# Varying an antibody against an HNH nuclease domain-containing protein

The starting design was an antibody Fv that sat on a lysine- and arginine-rich patch of strands and loops in its target, an HNH nuclease domain-containing protein.

Target sequence, possibly a single domain: MPKTEEWLDCGPEFPGHQASSLGRIKNPKGKILTPRPHNGALRVDIGKRAVMVHDVILKTFSGNPPNLNYRVKHLNEDRTDNREENLMWAQRKASK

Starting design: VH: QVQLVQSGAEVKKPGSSVKVSCKASGYTFSDYNYEWVRQAPGQGLEWMGIIYLSTDDTDYNQRFKGRVTITADESTSTAYMELSSLRSEDTAVYYCARDDREYSIRLALWGQGTLVTVSS VL: DIVMTQTPLSLSVTPGQPASISCRSSQSLLISGDDFALHWYLQKPGQSPQLLIYEASNRFSGVPDRFSGSGSGTDFTLKISRVEAEDVGVYYCMQDLQLPVTFGQGTKLEIK

Modelled complex:
Amino acid sequence: MPKTEEWLDCGPEFPGHQASSLGRIKNPKGKILTPRPHNGALRVDIGKRAVMVHDVILKTFSGNPPNLNYRVKHLNEDRTDNREENLMWAQRKASK
Amino acid sequence: QVQLVQSGAEVKKPGSSVKVSCKASGYTFSDYNYEWVRQAPGQGLEWMGIIYLSTDDTDYNQRFKGRVTITADESTSTAYMELSSLRSEDTAVYYCARDDREYSIRLALWGQGTLVTVSS
Amino acid sequence: DIVMTQTPLSLSVTPGQPASISCRSSQSLLISGDDFALHWYLQKPGQSPQLLIYEASNRFSGVPDRFSGSGSGTDFTLKISRVEAEDVGVYYCMQDLQLPVTFGQGTKLEIK
Repeated sequence: MPKTEEWLDCGPEFPGHQASSLGRIKNPKGKILTPRPHNGALRVDIGKRAVMVHDVILKTFSGNPPNLNYRVKHLNEDRTDNREENLMWAQRKASK
Repeated sequence: QVQLVQSGAEVKKPGSSVKVSCKASGYTFSDYNYEWVRQAPGQGLEWMGIIYLSTDDTDYNQRFKGRVTITADESTSTAYMELSSLRSEDTAVYYCARDDREYSIRLALWGQGTLVTVSS
Repeated sequence: DIVMTQTPLSLSVTPGQPASISCRSSQSLLISGDDFALHWYLQKPGQSPQLLIYEASNRFSGVPDRFSGSGSGTDFTLKISRVEAEDVGVYYCMQDLQLPVTFGQGTKLEIK
């Protein structure tokens, strides 16, 4: 299916911010944040705090992780590709 | 060559203001954010604030209580930091710095520093 | 503000010997996952600070491999496997998890 860019409010954790299905973040003034790479992924500052772009996108589109053992997984293994369809919550440790 | 060149040393009286410039060369100025850090003689490093060029947002260390203003002029590829209501405790070397886009590290490229001396 | 505490504040090291500097933060520096907002700088005499280690353990471009960083949460360590004369200066840890950015007090490294 063709993917058009959708924008959703990030909710109270990121007040006034919107996240897009293509991995962009918009501040309350409508400006697109320019992310920085961090350890092979992308980060931004929101509310004076560093956050990873993939966390903002996935929390916005799919909700919070089930618990602290979950991490964002990039399905194509490109940690800079933060399209919503490329992200999922995955457990930090493999099941035994 | 990629560098940040700061304006020269200044001597100021208490109560006045200083504006330090930080001129970028060798790269596209507007692709980066610019931060200011100061160091009083014989002391450690103190972060003053940042300007985010993509959004024109600024954030300041509240320790300065609104005395610091950080701006940028894209036409001259220059960032500025202005500190008002100067006190003797503001005597310091003032540095500008930017991130390194390849490695995404804050404060990776530093200017040479500008000594500001506040005395009567 | 996140308080960064370095120990020791001063080191005197015989050339060729190892050195270790500790940095402790007043709260966890975890961004998410295993990503920590902790960095190390060296300020050589008369120079601007220079980045050594970023994101706890990654060496910046041009930094010799005798420098290494480790740690997690609130406790981080910079190690120099064999100190050389060019390593003298003041070492700072820095957090950029939240604003204001804060630095440790610095650790002055000297050669015996």

Antibody residues carry H: or L: for the heavy or light chain, target residues have no prefix, and numbering is sequential along each chain.

Four aspartates, H:Asp57, H:Asp59, L:Asp35 and L:Asp96, paired with Lys29, Lys48, Arg79 and Arg43, respectively. H:Tyr52 and H:Arg106 converged on Asp45, while L:Ile31 nestled against His38, Ala50, Val51 and Met52. All structures and effects on binding described here come from computation, not from experiment.

## Round 1: H:S104G

H:Ser104 in CDR-H3 lay against Arg36 and Pro37, hydrogen bonding to the proline's backbone. Glycine was predicted to stabilize the complex, and this variant became the current lead. It only grazed those residues, so contacts did not explain the gain; perhaps the loop benefited from extra room or backbone freedom.

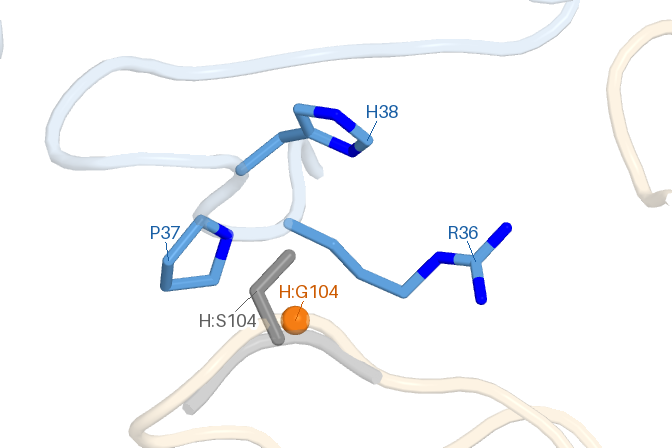
H:S104G beside Arg36, Pro37 and His38, with the old side chain gray, the new residue orange and target residues blue. These views use one predicted model apiece and draw its polar contacts as dashes; a bond that most other predictions lack is treated as absent in the text.

## Round 2: H:E102R

H:Glu102, in the same loop, just brushed Pro37. Computed binding went down with arginine, and the mutation was dropped. The contact remained marginal, but reversing the charge near so basic a surface was probably unfavorable.

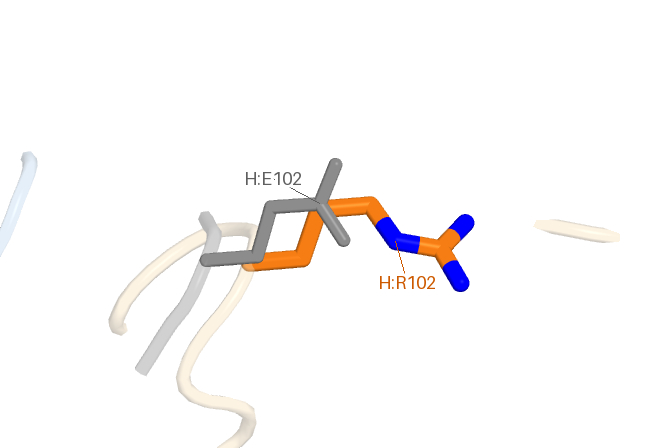
H:E102R, with no target residue close enough to draw.

## Round 3: H:I105T

H:Ile105 made only glancing contact with Arg36. Threonine was predicted to be advantageous and joined the current lead. It had no persistent target contact, so any explanation is indirect: a smaller, polar residue may have suited the loop better.

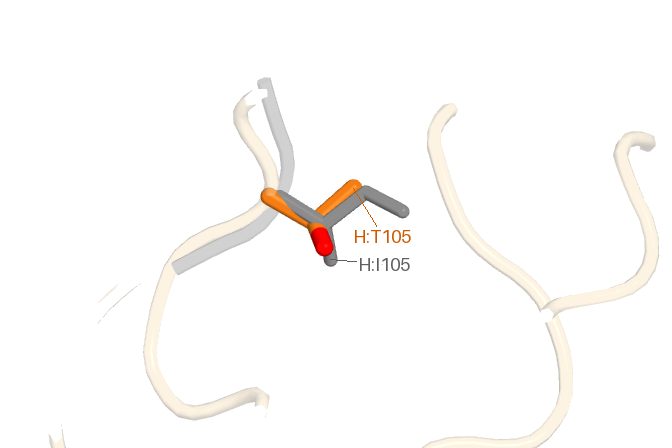
H:I105T, with no target residue near enough to show.

## Round 4: L:L99V

L:Leu99 in CDR-L3 rested on Lys48, and their backbones shared a hydrogen bond. Valine left computed binding about level and was not kept. Both interactions survived, and H:Arg106 settled against Arg36. The backbone bond presumably cared little about side-chain length.

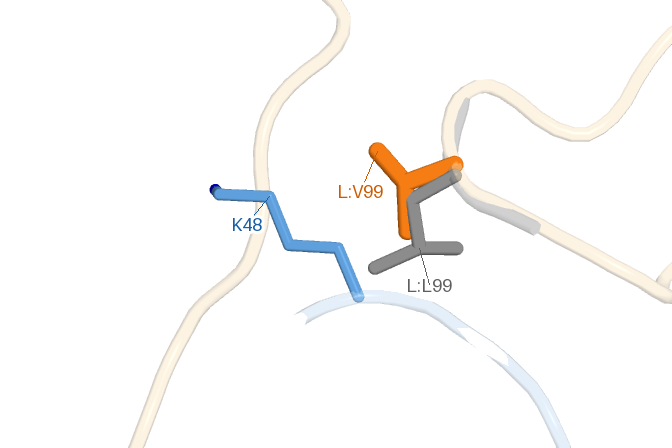
L:L99V next to Lys48.

## Round 5: H:S54D and L:L99W

In the current lead, H:Ser54 in CDR-H2 skimmed Lys31, Ile32 and Thr34, while L:Leu99 held Lys48. The double mutant was a better predicted binder, and both mutations were carried forward.

H:Asp54 packed against Thr34 and hydrogen bonded to its side chain and backbone, plausibly securing that target loop. L:Trp99 kept the Lys48 interactions and also reached Asp45, although some contacts with Arg36 and Arg49 disappeared elsewhere. This round alone could not apportion the gain.

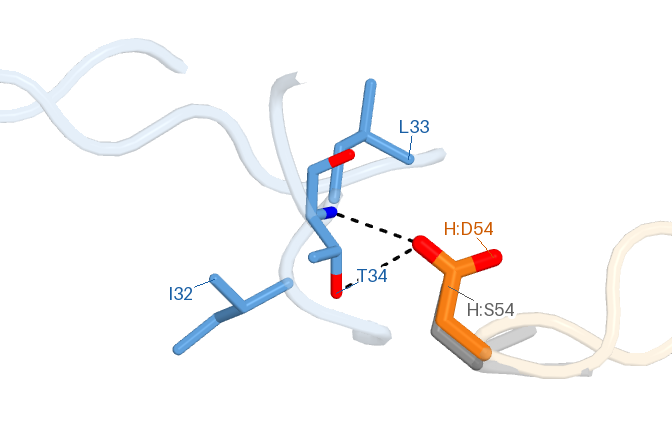
H:S54D beside Ile32, Leu33 and Thr34.

## Round 6: L:W99V

L:Trp99 lay across Asp45 and Lys48. Valine was predicted to be tolerated, without benefit, so tryptophan stayed. The Lys48 interactions persisted, while elsewhere contacts with Arg36 and Arg49 formed and others lapsed, including the H:Arg106–Asp45 salt bridge. Since valine had now matched both leucine and tryptophan, H:S54D probably supplied the previous gain.

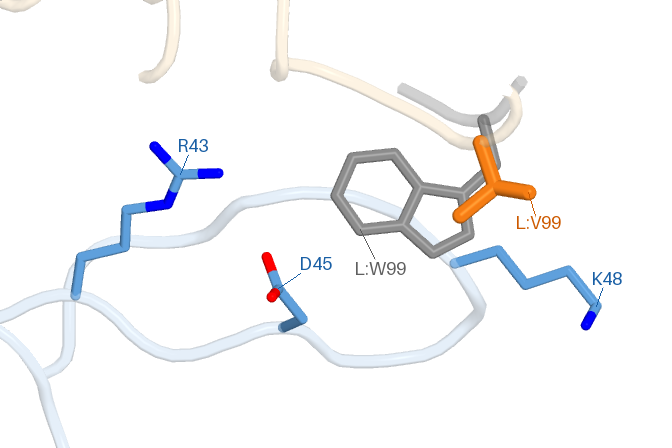
L:W99V among Arg43, Asp45 and Lys48.

## Round 7: H:D31P and H:G104N

H:Asp31 in CDR-H1 had no regular target partner, and H:Gly104 grazed Arg36 and Pro37. Together the mutations were predicted to destabilize the complex severely, and neither was kept. H:Pro31 also stayed off the target, H:Asn104 pressed on Pro37, and H:Arg106 lost its bridge to Asp45. Either proline's rigidity or crowding in CDR-H3 could have been responsible.

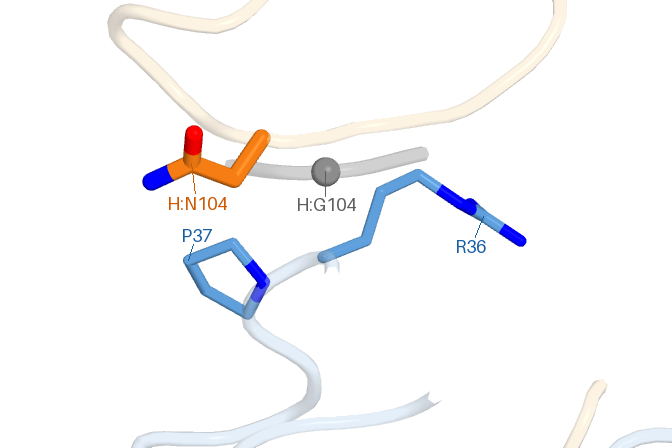
H:G104N beside Arg36 and Pro37.

## Round 8: L:S32V

L:Ser32 in CDR-L1 hydrogen bonded to Asp55, on a target helix. With valine, computed binding fell steeply, so serine remained. Valine leaned on Met52 instead, and among other shifts, L:Asp96 lost its backbone hydrogen bond to Arg43. Nonpolar packing apparently could not replace a hydroxyl serving a carboxylate.

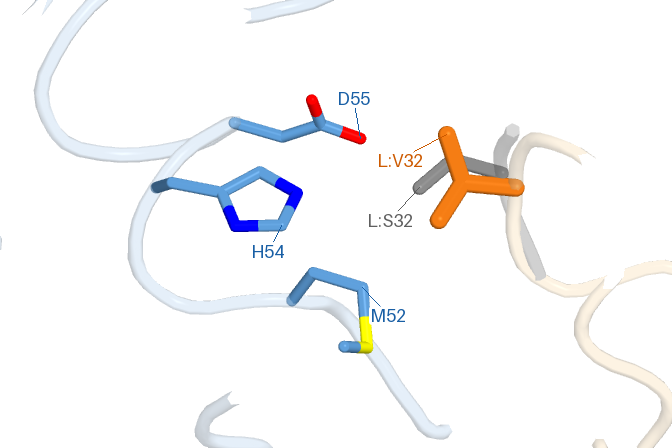
L:S32V with Met52, His54 and Asp55.

## Round 9: L:D96L

L:Asp96 in CDR-L3 gripped Arg43 through a salt bridge and a backbone hydrogen bond. The leucine variant was a far poorer predicted binder and was discarded. Leucine merely brushed Ala50, and the H:Thr55–Lys31 and H:Arg106–Asp45 contacts went too. The aspartate had probably also eased repulsion between Arg43 and nearby H:Arg106.

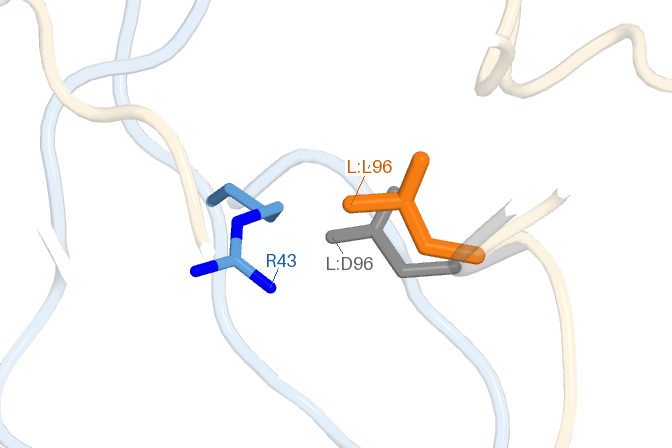
L:D96L beside Arg43.

## Round 10: H:G104Q

H:Gly104 sat at the fringe of Arg36 and Pro37. Glutamine was predicted to be damaging, leaving the current lead unchanged. It packed against Pro37 and His38, but the added contact seemingly did not repay the cost of fitting a side chain there.

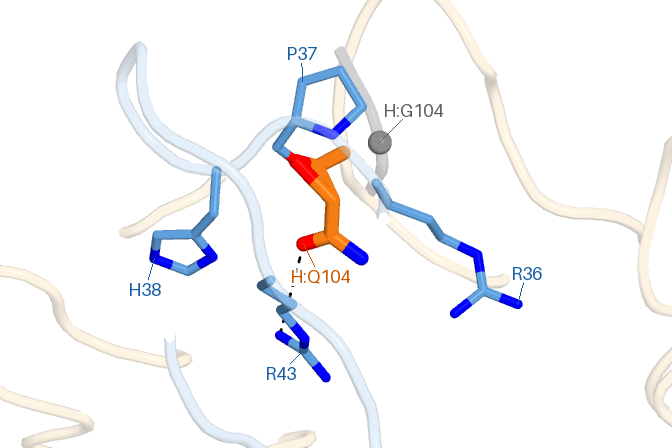
H:G104Q among Arg36, Pro37, His38 and Arg43.

## Round 11: H:D54Y and L:D96W

H:Asp54 bonded to Thr34, and L:Asp96 to Arg43. Replacing both with aromatics sent computed binding sharply down, and the pair was dropped. The model could not place this variant reliably, so its contacts are unknown. Losing the Arg43 partner was a plausible cause, given round 9, but the two effects could not be separated.

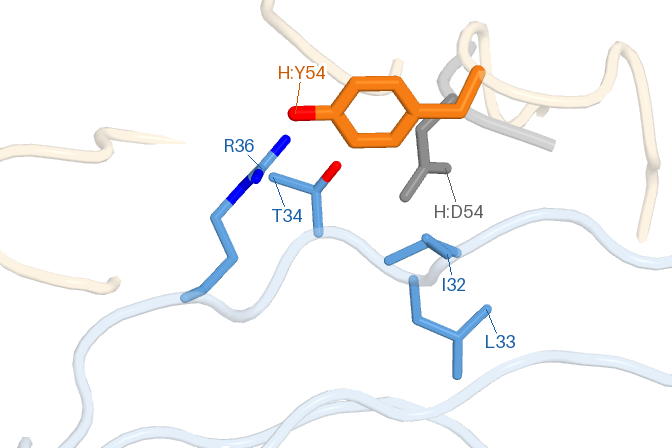
H:D54Y laid onto the earlier design's pose, near Ile32, Leu33, Thr34 and Arg36.

## Round 12: L:D35S

L:Asp35 in CDR-L1 touched His38, hydrogen bonded to Asn39 and paired with Arg79. Serine gave a comparable predicted binder and was not adopted. It hydrogen bonded to His38 and lay against Asn39, while L:Ser32 gained contact with Met52. These adjustments may have offset the missing salt bridge.

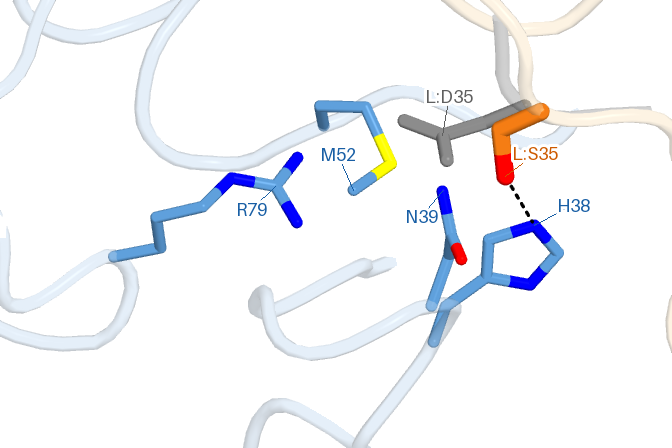
L:D35S with His38, Asn39, Met52 and Arg79.

## Round 13: H:T55D

H:Thr55 in CDR-H2 rested against Lys31. Aspartate was predicted to destabilize the complex and was set aside. It scarcely reached Lys31, which paired with H:Asp54 instead. H:Asp54 lost its bond to the Thr34 backbone and H:Tyr52 let go of Asp45, suggesting that another acid had pulled the loop out of register.

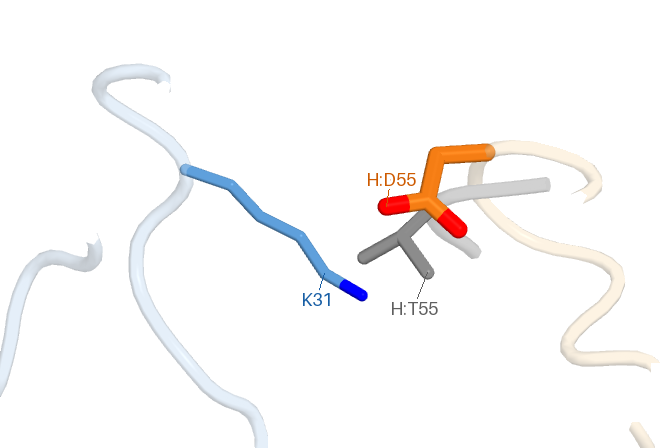
H:T55D near Lys31, with the old binder laid onto the new pose.

## Round 14: H:G104N

H:Gly104, lightly touching Arg36 and Pro37, was now changed to asparagine alone. The mutation was predicted to be severely damaging, and glycine stayed. Asparagine pressed against Pro37 and His38, and the H:Arg106–Asp45 bridge broke again, possibly through distortion of the loop. This mutation was therefore enough to account for round 7, though the effect of H:D31P alone remained unknown.

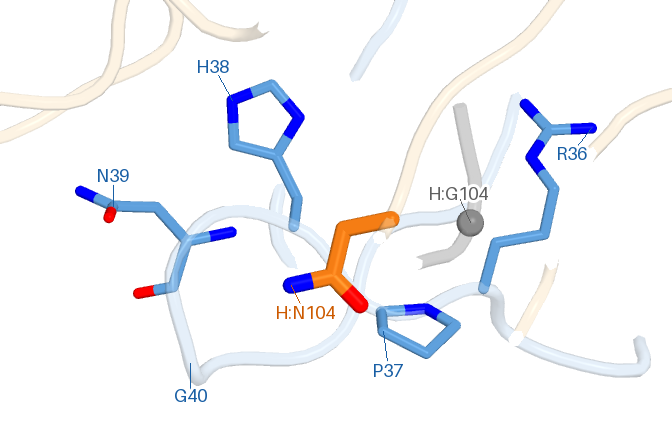
H:G104N alongside Arg36, Pro37, His38, Asn39 and Gly40.

## Round 15: H:Y52F

H:Tyr52 in CDR-H2 lay against Asp45 and hydrogen bonded to it. Phenylalanine made a poorer predicted binder and was not retained. The ring had no lasting target contact, and H:Arg106 gave up Asp45 and leaned on Arg36. The hydroxyl likely helped organize the interactions around Asp45.

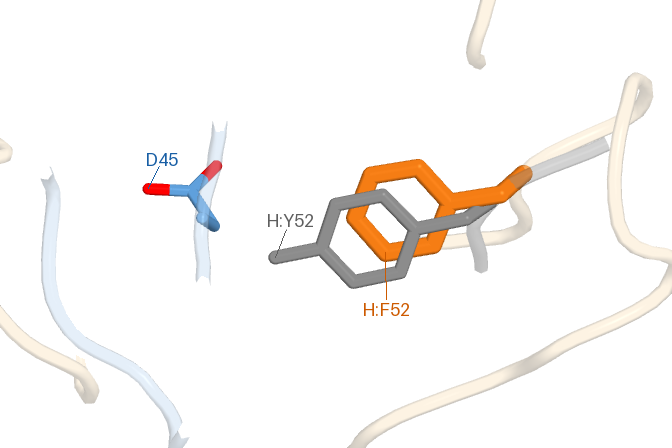
H:Y52F beside Asp45.

## Round 16: H:D99I

H:Asp99 in CDR-H3 was only loosely in touch with Arg36. Isoleucine lowered computed binding, so the current lead stood. It packed against Arg36, but the H:Arg106–Asp45 bridge was lost. A negative charge near these arginines may have been worth more than hydrophobic contact.

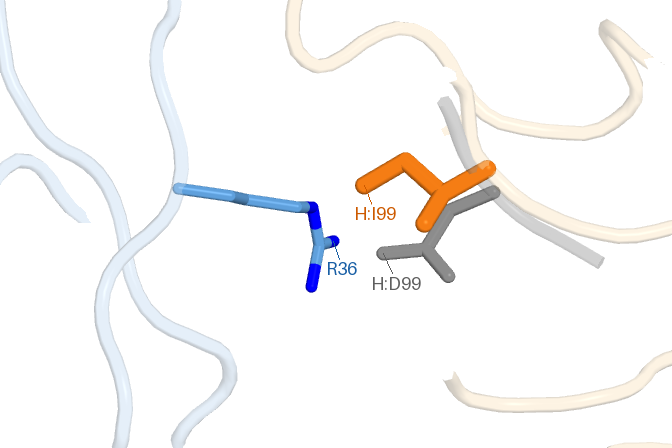
H:D99I next to Arg36.

## Round 17: L:L97M

L:Leu97 in CDR-L3 shared a main-chain hydrogen bond with Ala50. Methionine was predicted to be neutral and was not taken up. That bond survived, although L:Glu55 stopped packing against Asn39. An interaction made through the backbone probably left latitude for a similar side chain.

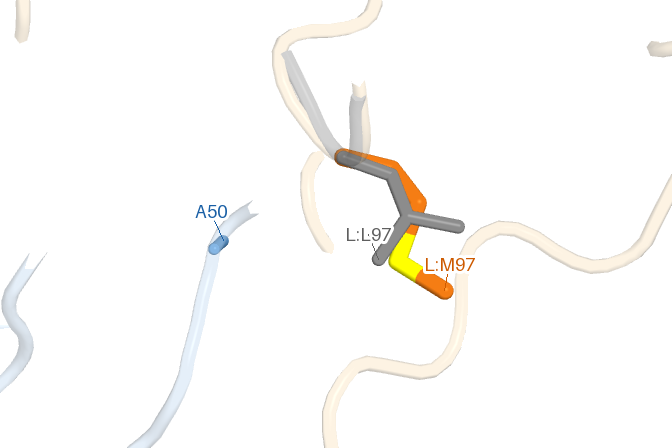
L:L97M beside Ala50.

## The final design: H:S54D, H:S104G, H:I105T and L:L99W

The best design overall was the one from round 5. It was a far better predicted binder than the start, with a confidently modelled interface.

Final design: VH: QVQLVQSGAEVKKPGSSVKVSCKASGYTFSDYNYEWVRQAPGQGLEWMGIIYLDTDDTDYNQRFKGRVTITADESTSTAYMELSSLRSEDTAVYYCARDDREYGTRLALWGQGTLVTVSS VL: DIVMTQTPLSLSVTPGQPASISCRSSQSLLISGDDFALHWYLQKPGQSPQLLIYEASNRFSGVPDRFSGSGSGTDFTLKISRVEAEDVGVYYCMQDLQWPVTFGQGTKLEIK

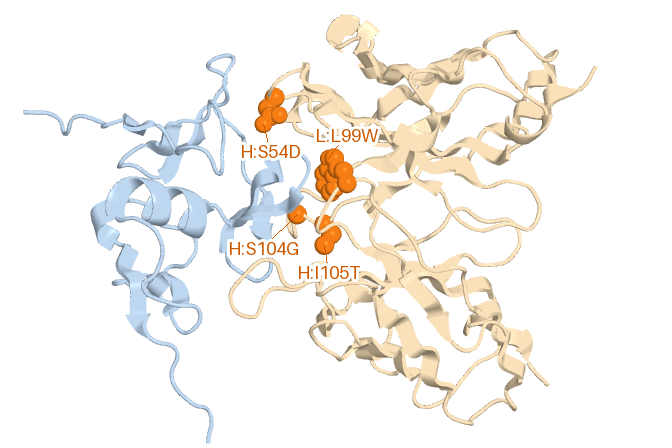
The final complex, with the target pale blue, the binder pale orange and side chains that differ from the start as orange spheres.

## What this target wants from a binder

The predictions favor well-placed acids and hydroxyls: L:Asp96 for Arg43, L:Ser32 for Asp55, H:Tyr52 for Asp45 and probably H:Asp54 for Thr34. In CDR-H3 they favor glycine at H:104, threonine over isoleucine at H:105, and the existing acids at H:99 and H:102.

L:97 and L:99, which bond through their backbones, accepted the hydrophobic alternatives tried, and L:35 accepted serine. L:Ile31, L:Glu55, H:Asp57, H:Asp59 and H:Arg106 also formed the interface but were never varied. The H:Arg106–Asp45 bridge vanished in several poorer variants and in a neutral one, so its loss alone is an unreliable warning.

The predictions argue against bulk at H:104, nonpolar replacements for the key polar partners, and arginine at H:102. Nor do they favor adding acid indiscriminately, as H:T55D showed: even on this basic surface, a carboxylate appears to help only where it fits the surrounding hydrogen bonds.